Tuning a minibinder against a helix-turn-helix domain protein

The target was a helix-turn-helix type 11 domain-containing protein from Methylophilaceae, or possibly one domain of it: MVTKHDLMAVMVFHCGNRYGISAKQIAKQLDIPERRVRHLVTKCREDGIAICGHPSTGYFVAQTAAEMQETLDFLKDRALHSLKLASTLSKLPMADLIGQLHLRT

The starting design was a 77-residue minibinder: QYEDALEMIEEYEKIAEKFKSKKLRRKAKRILKAGRRWIEEAEDPFVEENAKRMIKMMLEDLIERAKREEEEEEESQ

Predicted starting complex, target first:
């Protein structure tokens, strides 16, 4: 069974945004579906491994603080966009929705 | 910090040298070489810590694979 460690073993050779590898290329290399690649990337991120980039343009591991910050900014923007949509649909302020996620300030 | 991560690499290099499997020794050696380069070129403590964590996870997995393969070999004897 292909695991997050197998994904990491691919990623250690793709340091820096110029050396990204697409989800399609990873899937071919590991002989798994692209959906499985995105799942393994998520599992790595949940363990605190900053896999940078996007599935369509290429994943890489950060070489610089700027690359790390770029990936963090992308994830924050996605989270904020999702909260804005939830706020609009629910008629609740974003602060109330953040409280429902049990995030502390 | 930087030296702590390279020290970790050196310790894993010593452990991997003792793998009975030539395949696992080669895989560990390749990963550690790439990891050493990544750590040496890291420009930020958070990047270095991320690299250190990822390398540790990969090597601990290889250690477990090596241990399992050696136990299976002994059981089939």
């Amino acid at each position: 069974m292909v695991t997050k460690h197998d994904l990491m073993a691919v990623m250690v050779f793709h340091c820096g945004n110029r050396y990204g590898i697409s989800a399609k290329q990873i899937a071919k290399q590991l002989d798994i579906p692209e959906r499985r690649v995105r799942h393994l990337v998520t599992k790595c991120r949940e363990d605190g491994i900053a896999i940078c980039g996007h599935p369509s343009t290429g994943y890489f591991v950060a070489q610089t603080a700027a690359e790390m910050q770029e990936t963090l900014d992308f994830l924050k923007d996605r989270a904020l966009h999702s909260l804005k949509l939830a706020s609009t649909l629910s008629k609740l302020p974003m602060a109330d929705l953040i409280g429902q996620l049990h995030l502390r300030t | 910090q930087y030296e702590d991560a390279l020290e970790m690499i050196e310790e894993y290099e010593k452990i991997a040298e003792k793998f009975k499997s030539k395949k696992l020794r080669r895989k560990a050696k390749r990963i550690l070489k790439a990891g050493r380069r990544w750590i040496e070129e890291a420009e930020d403590p958070f990047v270095e810590e991320n690299a250190k964590r990822m390398i540790k996870m990969m090597l601990e997995d290889l250690i477990e694979r090596a241990k399992r393969e050696e136990e299976e070999e002994e059981e089939s004897q």

The site was largely hydrophobic. A target helix presented Met8, Ala9, Met11, Val12 and Phe13, with the polar Lys4, His5 and Asp6 at one end. Alongside lay the target's Asp47 to Ala50 stretch and a loop from Val61 to Thr64, leading into a helix bearing Ala65 and Met68.

The binder met this surface with its second and third helices and the loop between them. Its Trp38 and Met54 both lay against target Val12 and Val61, its Val47 rested on the target loop, and its Arg65 formed a salt bridge with target Asp6.

All structures and effects on binding here are a model's predictions, plausible guesses rather than measurements. At each step, a script applied one or more mutations to the running best, the top-scoring binder up to that point.

Step 1 combined Glu41→Gln, Met57→Ile and Met58→Tyr, and the result was far inferior to the start by the score. On the binder's third helix, Met57 had lain against target Met8, Asp47 and Ile49, and Met58 against target Met8, Ala9 and Val12, while Glu41 on the second helix only grazed target Gln63. The variant could not be placed reliably on the target. Stiffer side chains may have fitted poorly where flexible methionines had been, but no single mutation could be blamed.

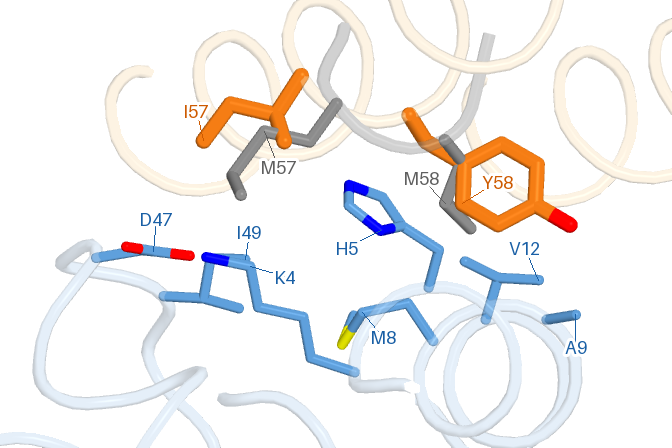
Met58→Tyr and Met57→Ile near target Met8, Val12 and Ile49, with old side chains in gray, new ones in orange and target residues in blue. Here and below, any dashes link polar atoms that lie close in one sampled model; the text follows the consensus of the predictions, so the two can differ.

Step 2, Ala42→His, was expected to hurt badly. This alanine in the binder's loop had only brushed target Gln63, yet with histidine there was no trustworthy binding arrangement. Perhaps the turn between the helices had no room for a ring.

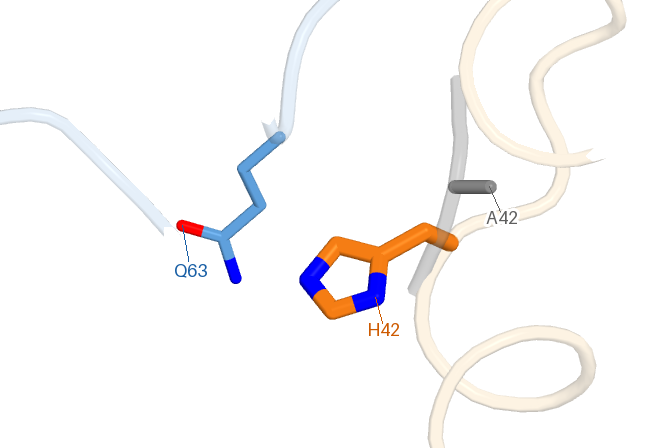
Ala42→His beside target Gln63.

Step 3 tried Glu41→Arg, which was superior by the score and became the running best. Like the glutamate, the arginine hardly reached target Gln63. The difference appeared nearby, where binder Glu43 gained hydrogen bonding to Gln63, including a link between their backbones. Reversing the charge at the end of the second helix may have helped indirectly, by settling the loop that followed.

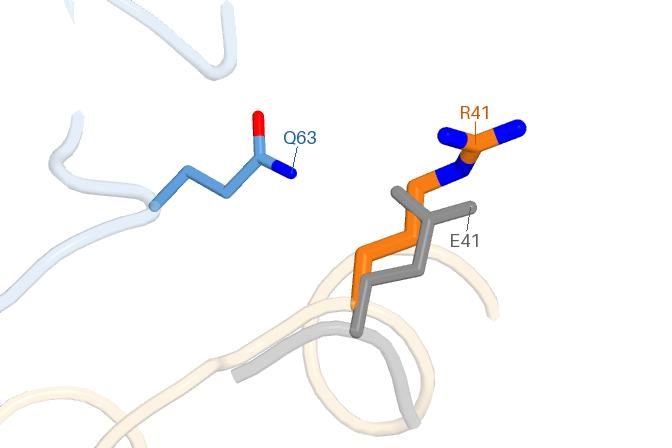
Glu41→Arg beside target Gln63.

With Val47→Met, step 4 scored as far inferior to the running best. Valine, early in the binder's third helix, had nestled among target Ala62, Gln63, Thr64 and Met68, whereas methionine kept only Gln63 and Thr64. Binder Trp38 also lost its hydrogen bond to the backbone of target Ala62, and binder Glu43 its bonds to target Gln63. The longer side chain probably disturbed the fit along the whole target loop.

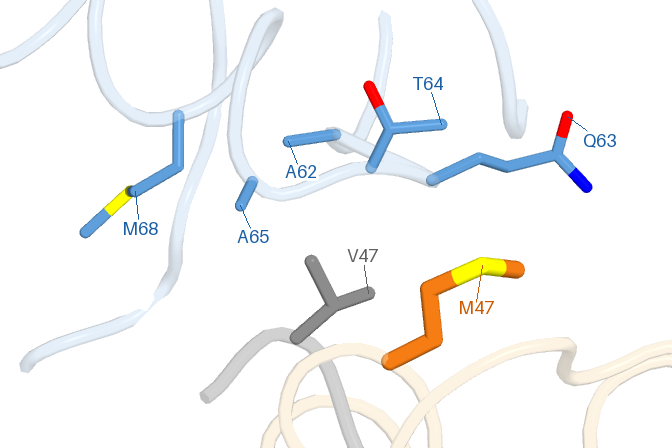
Val47→Met among target Ala62, Gln63, Thr64 and Met68.

Step 5, Met57→Asp, made no real difference to the score and was not kept. The aspartate still touched target Met8 and Ile49, gave up target Asp47, and added a salt bridge to target Lys4 and a hydrogen bond to target His5. At this border between greasy and polar surface, the new bonds may have just repaid the cost of partly burying a charge.

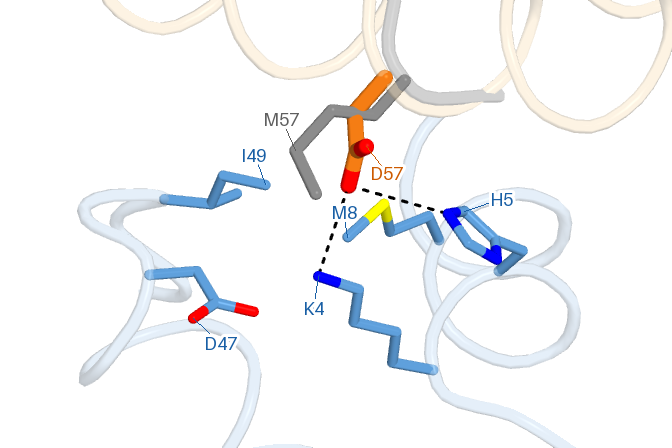
Met57→Asp with target Lys4, His5, Met8, Asp47 and Ile49.

Step 6 brought Ala34→Val, Gly35→Phe and Arg65→His, a set expected to hurt a great deal. On the binder's second helix, Val34 retained contact with target Val12 and Phe13, and Phe35 leaned on Val12, which glycine had scarcely met. Binder Asp44 and Phe46 even gained contacts around target Ala65. However, the salt bridges from binder Arg65 and Lys27 to target Asp6 vanished, as did the bonds from binder Trp38 and Glu43 to the target loop's backbone. Added bulk, lost charge or both could have been responsible.

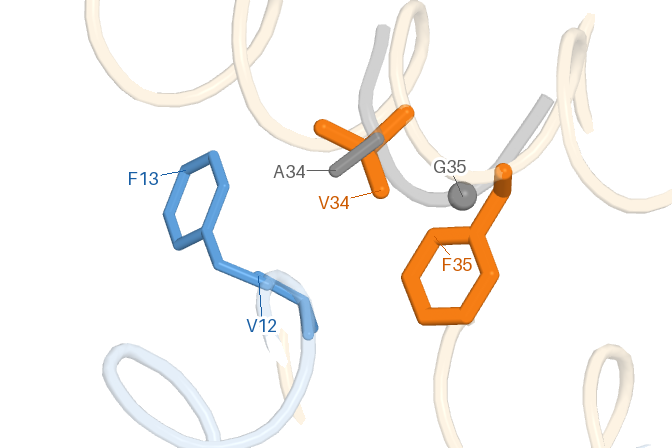
Ala34→Val and Gly35→Phe facing target Val12 and Phe13.

In step 7, Arg30→Met, Ala34→Leu and Phe46→Leu gave an inferior design by the score. Binder position 30 still touched target Phe13, and position 34 still touched target Val12 and Phe13. Binder Phe46 had covered target Met68 and Leu72, but leucine only skimmed Met68. Binder Arg41 gained a backbone hydrogen bond to target Gln63, while Glu43 lost a bond to that residue and Lys27 lost its salt bridge. More hydrophobic side chains near target Phe13 brought no net benefit in this combination.

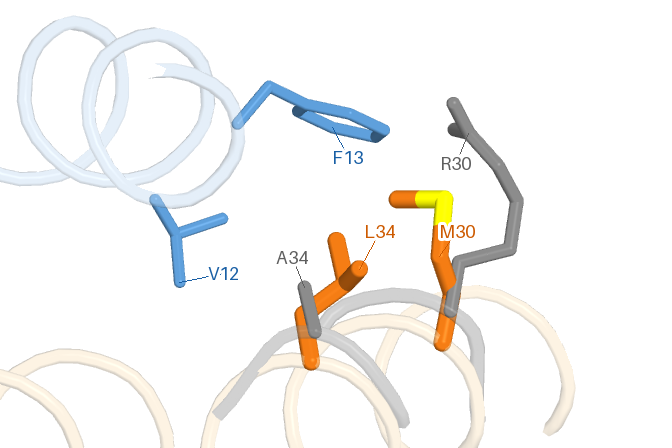
Ala34→Leu and Arg30→Met near target Val12 and Phe13.

Step 8 made Ile55→Val, Met58→Ile and Glu60→Asp, which together were expected to help, and all joined Arg41 in the running best. Binder Ile58 kept target Met8 and Ala9 but released Val12, which binder Val55 now lightly touched. Binder position 60 stayed clear of the target. Meanwhile binder Ile31 came to rest on target Val12 and Phe13. A better hydrophobic fit may have outweighed the loss of the binder's Lys27 salt bridge and Glu43 hydrogen bonds, although the credit belonged to the set as a whole.

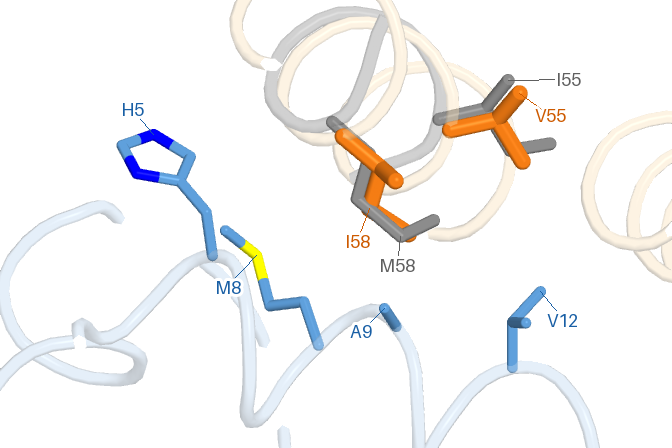
Met58→Ile and Ile55→Val with target His5, Met8, Ala9 and Val12.

Asn50→Ile, in step 9, left the score about level and was set aside. The asparagine, on the binder's third helix, had hydrogen bonded to the backbone of target Ala50 and touched target Met68. Isoleucine cannot make that bond and had only glancing contacts there. Binder Arg53 also lost its bond to the backbone of target Gly48, but binder Glu43 regained its backbone link to target Gln63, possibly in compensation.

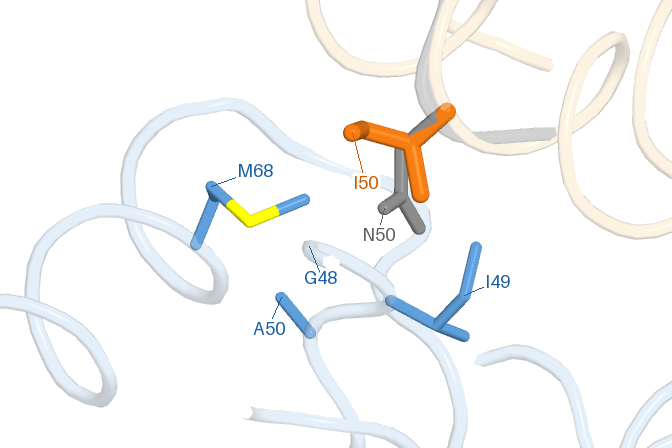
Asn50→Ile near target Gly48, Ile49, Ala50 and Met68.

Step 10 grouped Ile9→Val, Pro45→Glu and Asn50→Ala, and was inferior by the score. Binder positions 9 and 45 had no lasting target contact before or after. Alanine at binder position 50 lost the bond to target Ala50 and hardly reached target Met68. Binder Met54 slipped off target Val12 and binder Met57 off target Asp47, although binder Arg53 found the backbone of Asp47. The interface seemed looser, but the other mutations could also have acted through the binder's fold.

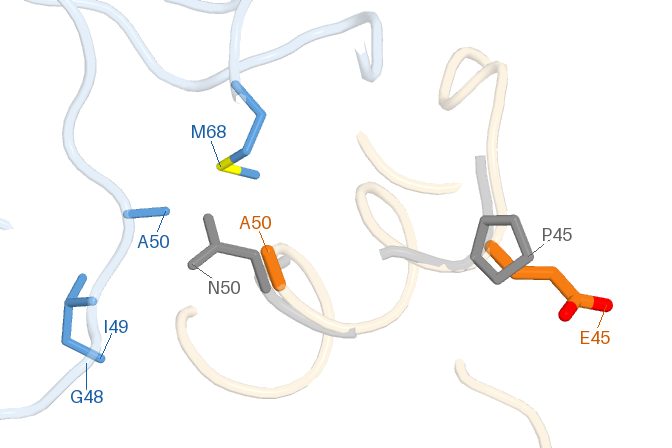
Asn50→Ala and Pro45→Glu, shown with target Gly48, Ile49, Ala50 and Met68.

The mutations of step 11, Ala34→Trp, Arg41→His and Asn50→His, were expected to hurt. Binder Trp34 touched target Phe13 but no longer Val12, and binder His41 lost the arginine's faint contact with target Gln63. Binder His50 preserved the hydrogen bond to target Ala50 and added packing against target Ile49. That made the bulky tryptophan or the removal of Arg41 the likelier cause, though neither was tested alone.

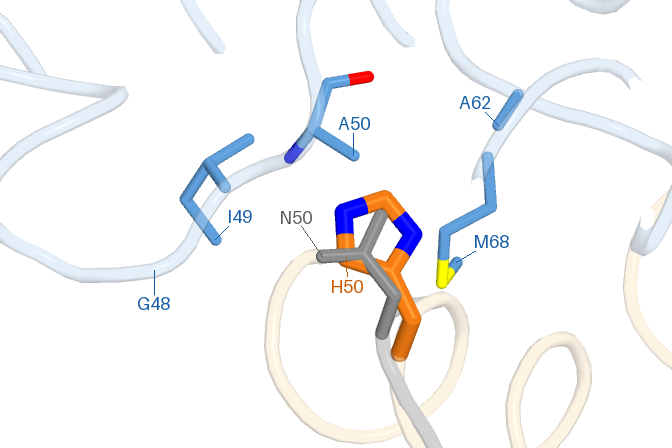
Asn50→His among target Ile49, Ala50 and Met68.

Step 12, Asp44→Thr, was expected to be roughly neutral and was not carried forward. The aspartate in the binder's loop had sat against target Ala65, which threonine only grazed. Binder Glu43 picked up hydrogen bonds to the backbones of target Gln63 and Ala65, so the loop appeared to trade one contact for others of similar worth.

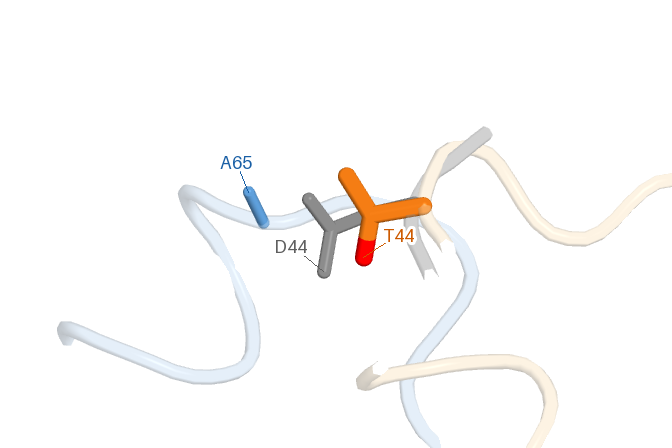
Asp44→Thr beside target Ala65.

Step 13 tested Val47→Tyr, and the score rated it inferior. The tyrosine kept target Ala62, Gln63 and Thr64 but lost Met68. Binder Trp38 and Asn50 lost their hydrogen bonds to the target backbone, and binder Asp44 left target Ala65, while binder Arg53 gained a bond to the backbone of target Asp47. As with methionine, a larger residue here seemed to push its neighbours out of position.

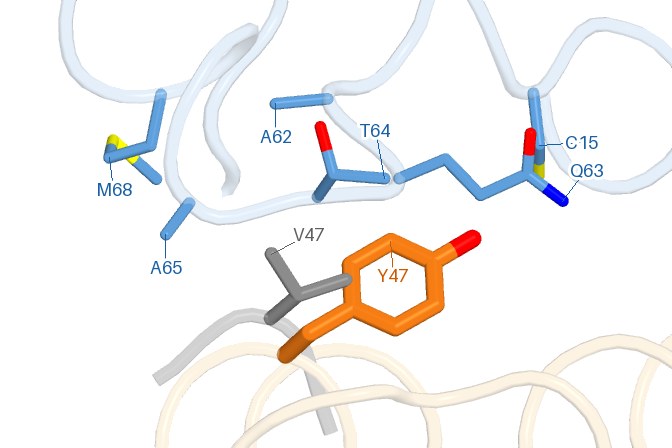
Val47→Tyr among target Ala62, Gln63, Thr64 and Met68.

Step 14 introduced Ile31→Met, Gly35→Trp and Met57→Ile, and was expected to hurt severely. No dependable complex emerged, so there were no new contacts to read. Previously, binder Ile31 had covered target Val12 and Phe13, binder Gly35 had just reached Val12, and binder Met57 had spanned target Met8, Asp47 and Ile49. A large ring in place of Gly35 recalled step 6 and suggested crowding, but Met57→Ile had also been part of step 1.

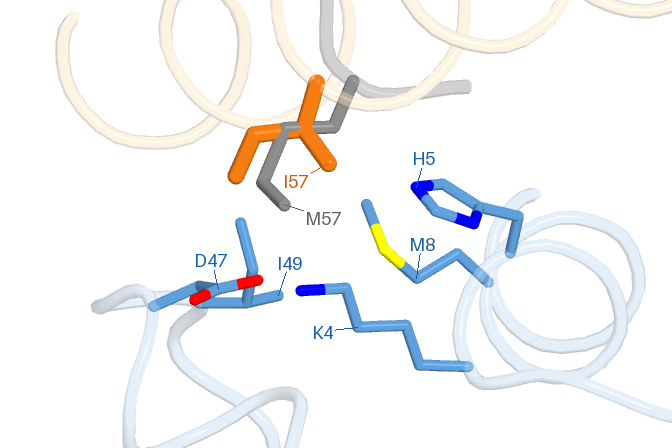
Met57→Ile with target Lys4, His5, Met8, Asp47 and Ile49.

Ile31→Val, in step 15, roughly tied with the running best, which stayed as it was. Shorter by a carbon, valine only brushed target Val12 and Phe13, and binder Asn50 lost its bond to target Ala50. Close packing by Ile31 therefore seemed dispensable, a reason not to attribute the gain in step 8 to that contact alone.

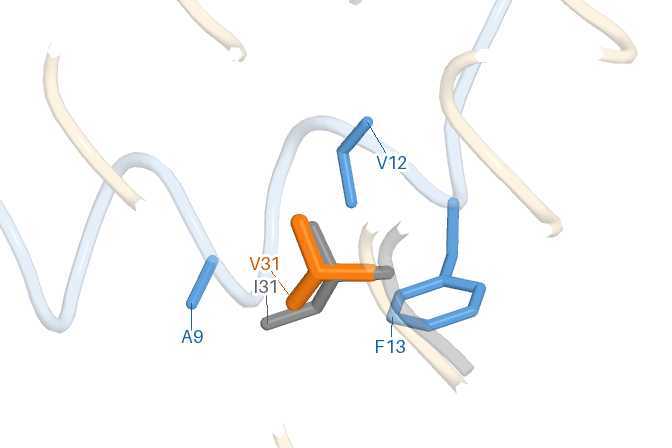
Ile31→Val facing target Ala9, Val12 and Phe13.

Step 16, Ile58→Leu, was inferior by the score. Leucine held on to target Met8 and Ala9 and added His5, and binder Glu43 recovered its backbone link to target Gln63, but binder Ile31 came away from target Val12 and Phe13. Since weakening the Ile31 contacts had just been tolerated, the contacts did not fully explain the drop. Leucine and isoleucine are the same size, so the position of the branch probably mattered against the target helix.

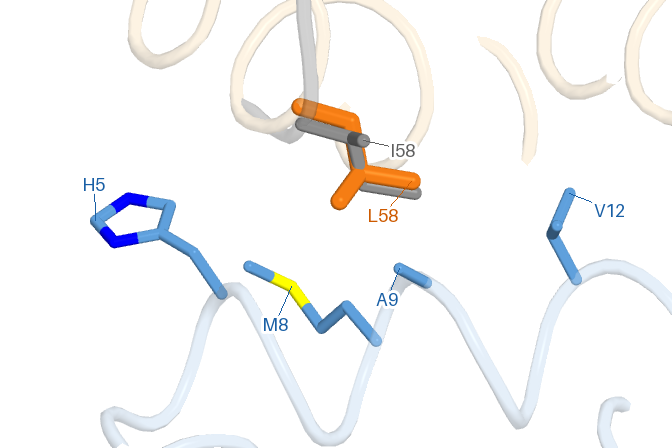
Ile58→Leu with target His5, Met8, Ala9 and Val12.

Step 17 combined Lys14→Arg, Lys23→Arg and Glu69→Ala, which were expected neither to help nor to hurt and were dropped. These positions, one on each binder helix, had no stable contact with the target in either form. Binder Arg53 lost its hydrogen bond to target Gly48 at no evident cost.

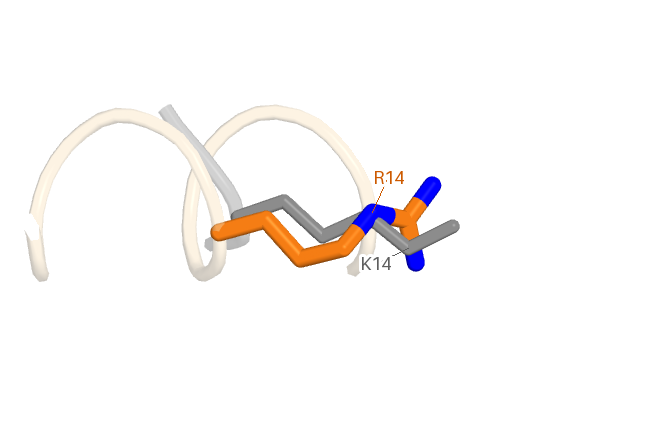
Lys14→Arg, with no target residue near enough to be drawn.

In step 18, Phe46→Gln left the score essentially unchanged, and phenylalanine stayed. In this running best the ring, near the start of the binder's third helix, made only a marginal contact with target Met68, and glutamine did the same. An aromatic side chain seemed unnecessary at this edge of the site.

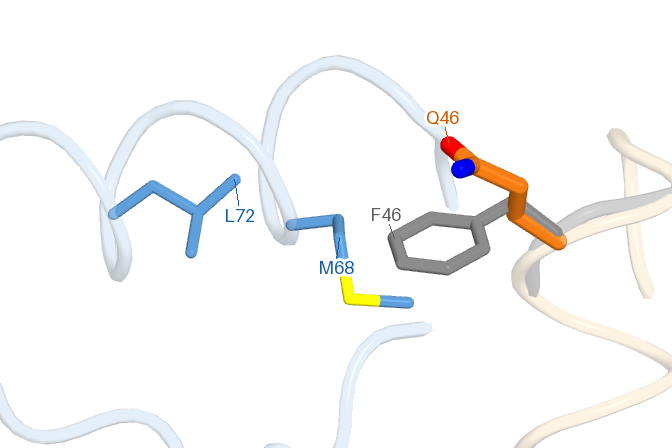
Phe46→Gln near target Met68 and Leu72.

Step 19 applied Glu43→Asp, Met57→Leu and Ile58→Lys, producing a far inferior design by the score. Its position on the target could not be predicted with confidence. Binder Glu43 had only skimmed target Gln63 and Thr64, whereas binder Met57 and Ile58 had both pressed against target Met8. Putting a charged lysine over the hydrophobic Met8 and Ala9 of the target was a plausible cause, though the other mutations could have contributed.

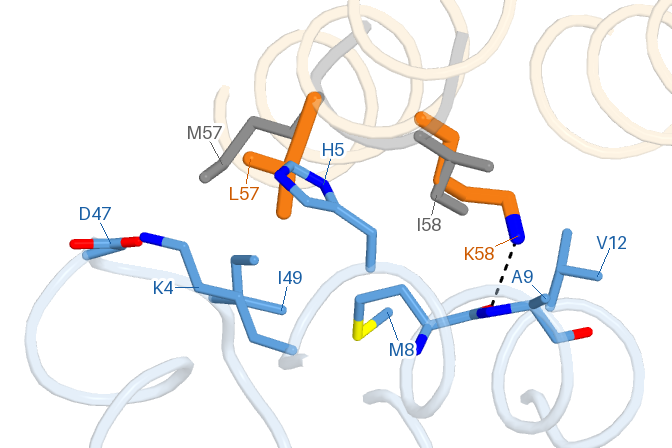
Met57→Leu and Ile58→Lys near target Met8, Ala9, Asp47 and Ile49.

The best design overall came from step 8 and carried Glu41→Arg, Ile55→Val, Met58→Ile and Glu60→Asp. It was far superior to the start by the score, and its interface was predicted with confidence.

Its sequence was: QYEDALEMIEEYEKIAEKFKSKKLRRKAKRILKAGRRWIERAEDPFVEENAKRMVKMILDDLIERAKREEEEEEESQ

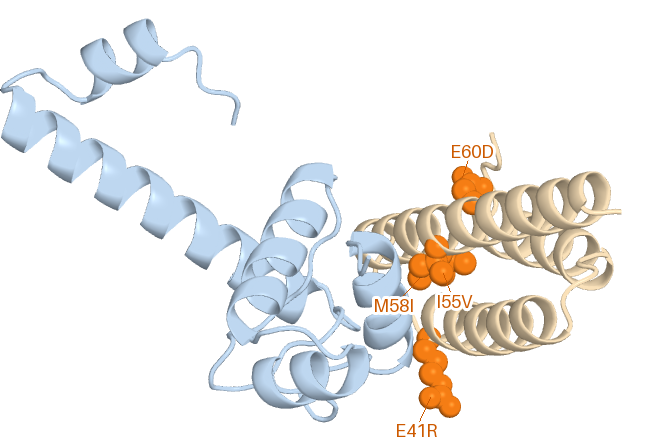
The whole final complex, with the target in pale blue, the binder in pale orange and side chains that differ from the start as orange spheres.

The predictions favored a binder that covered target Met8, Val12, Phe13, Ile49 and Val61 with closely fitted hydrophobic side chains. Binder Trp38 and Met54 sat at the centre, although neither was mutated, and every variant seen to lose the hydrogen bond from Trp38 to target Ala62 was inferior. The clearest preferences were for compact, beta-branched residues: valine over methionine or tyrosine at binder position 47, and isoleucine over leucine at 58. Around the binder's loop, arginine was favored over glutamate at 41 and alanine over histidine at 42.

The rim was more forgiving. The binder tolerated valine at 31, threonine at 44, glutamine at 46, isoleucine at 50 and aspartate at 57, each on its own, and extra hydrogen bonds did not reliably improve predicted binding. Evidence from combined mutations, which was less certain, favored keeping binder Ala34 and Gly35 small, retaining Arg65 opposite target Asp6, and keeping charge out of binder position 58. Above all, the predictions favored avoiding extra bulk where the binder already lay close to the target.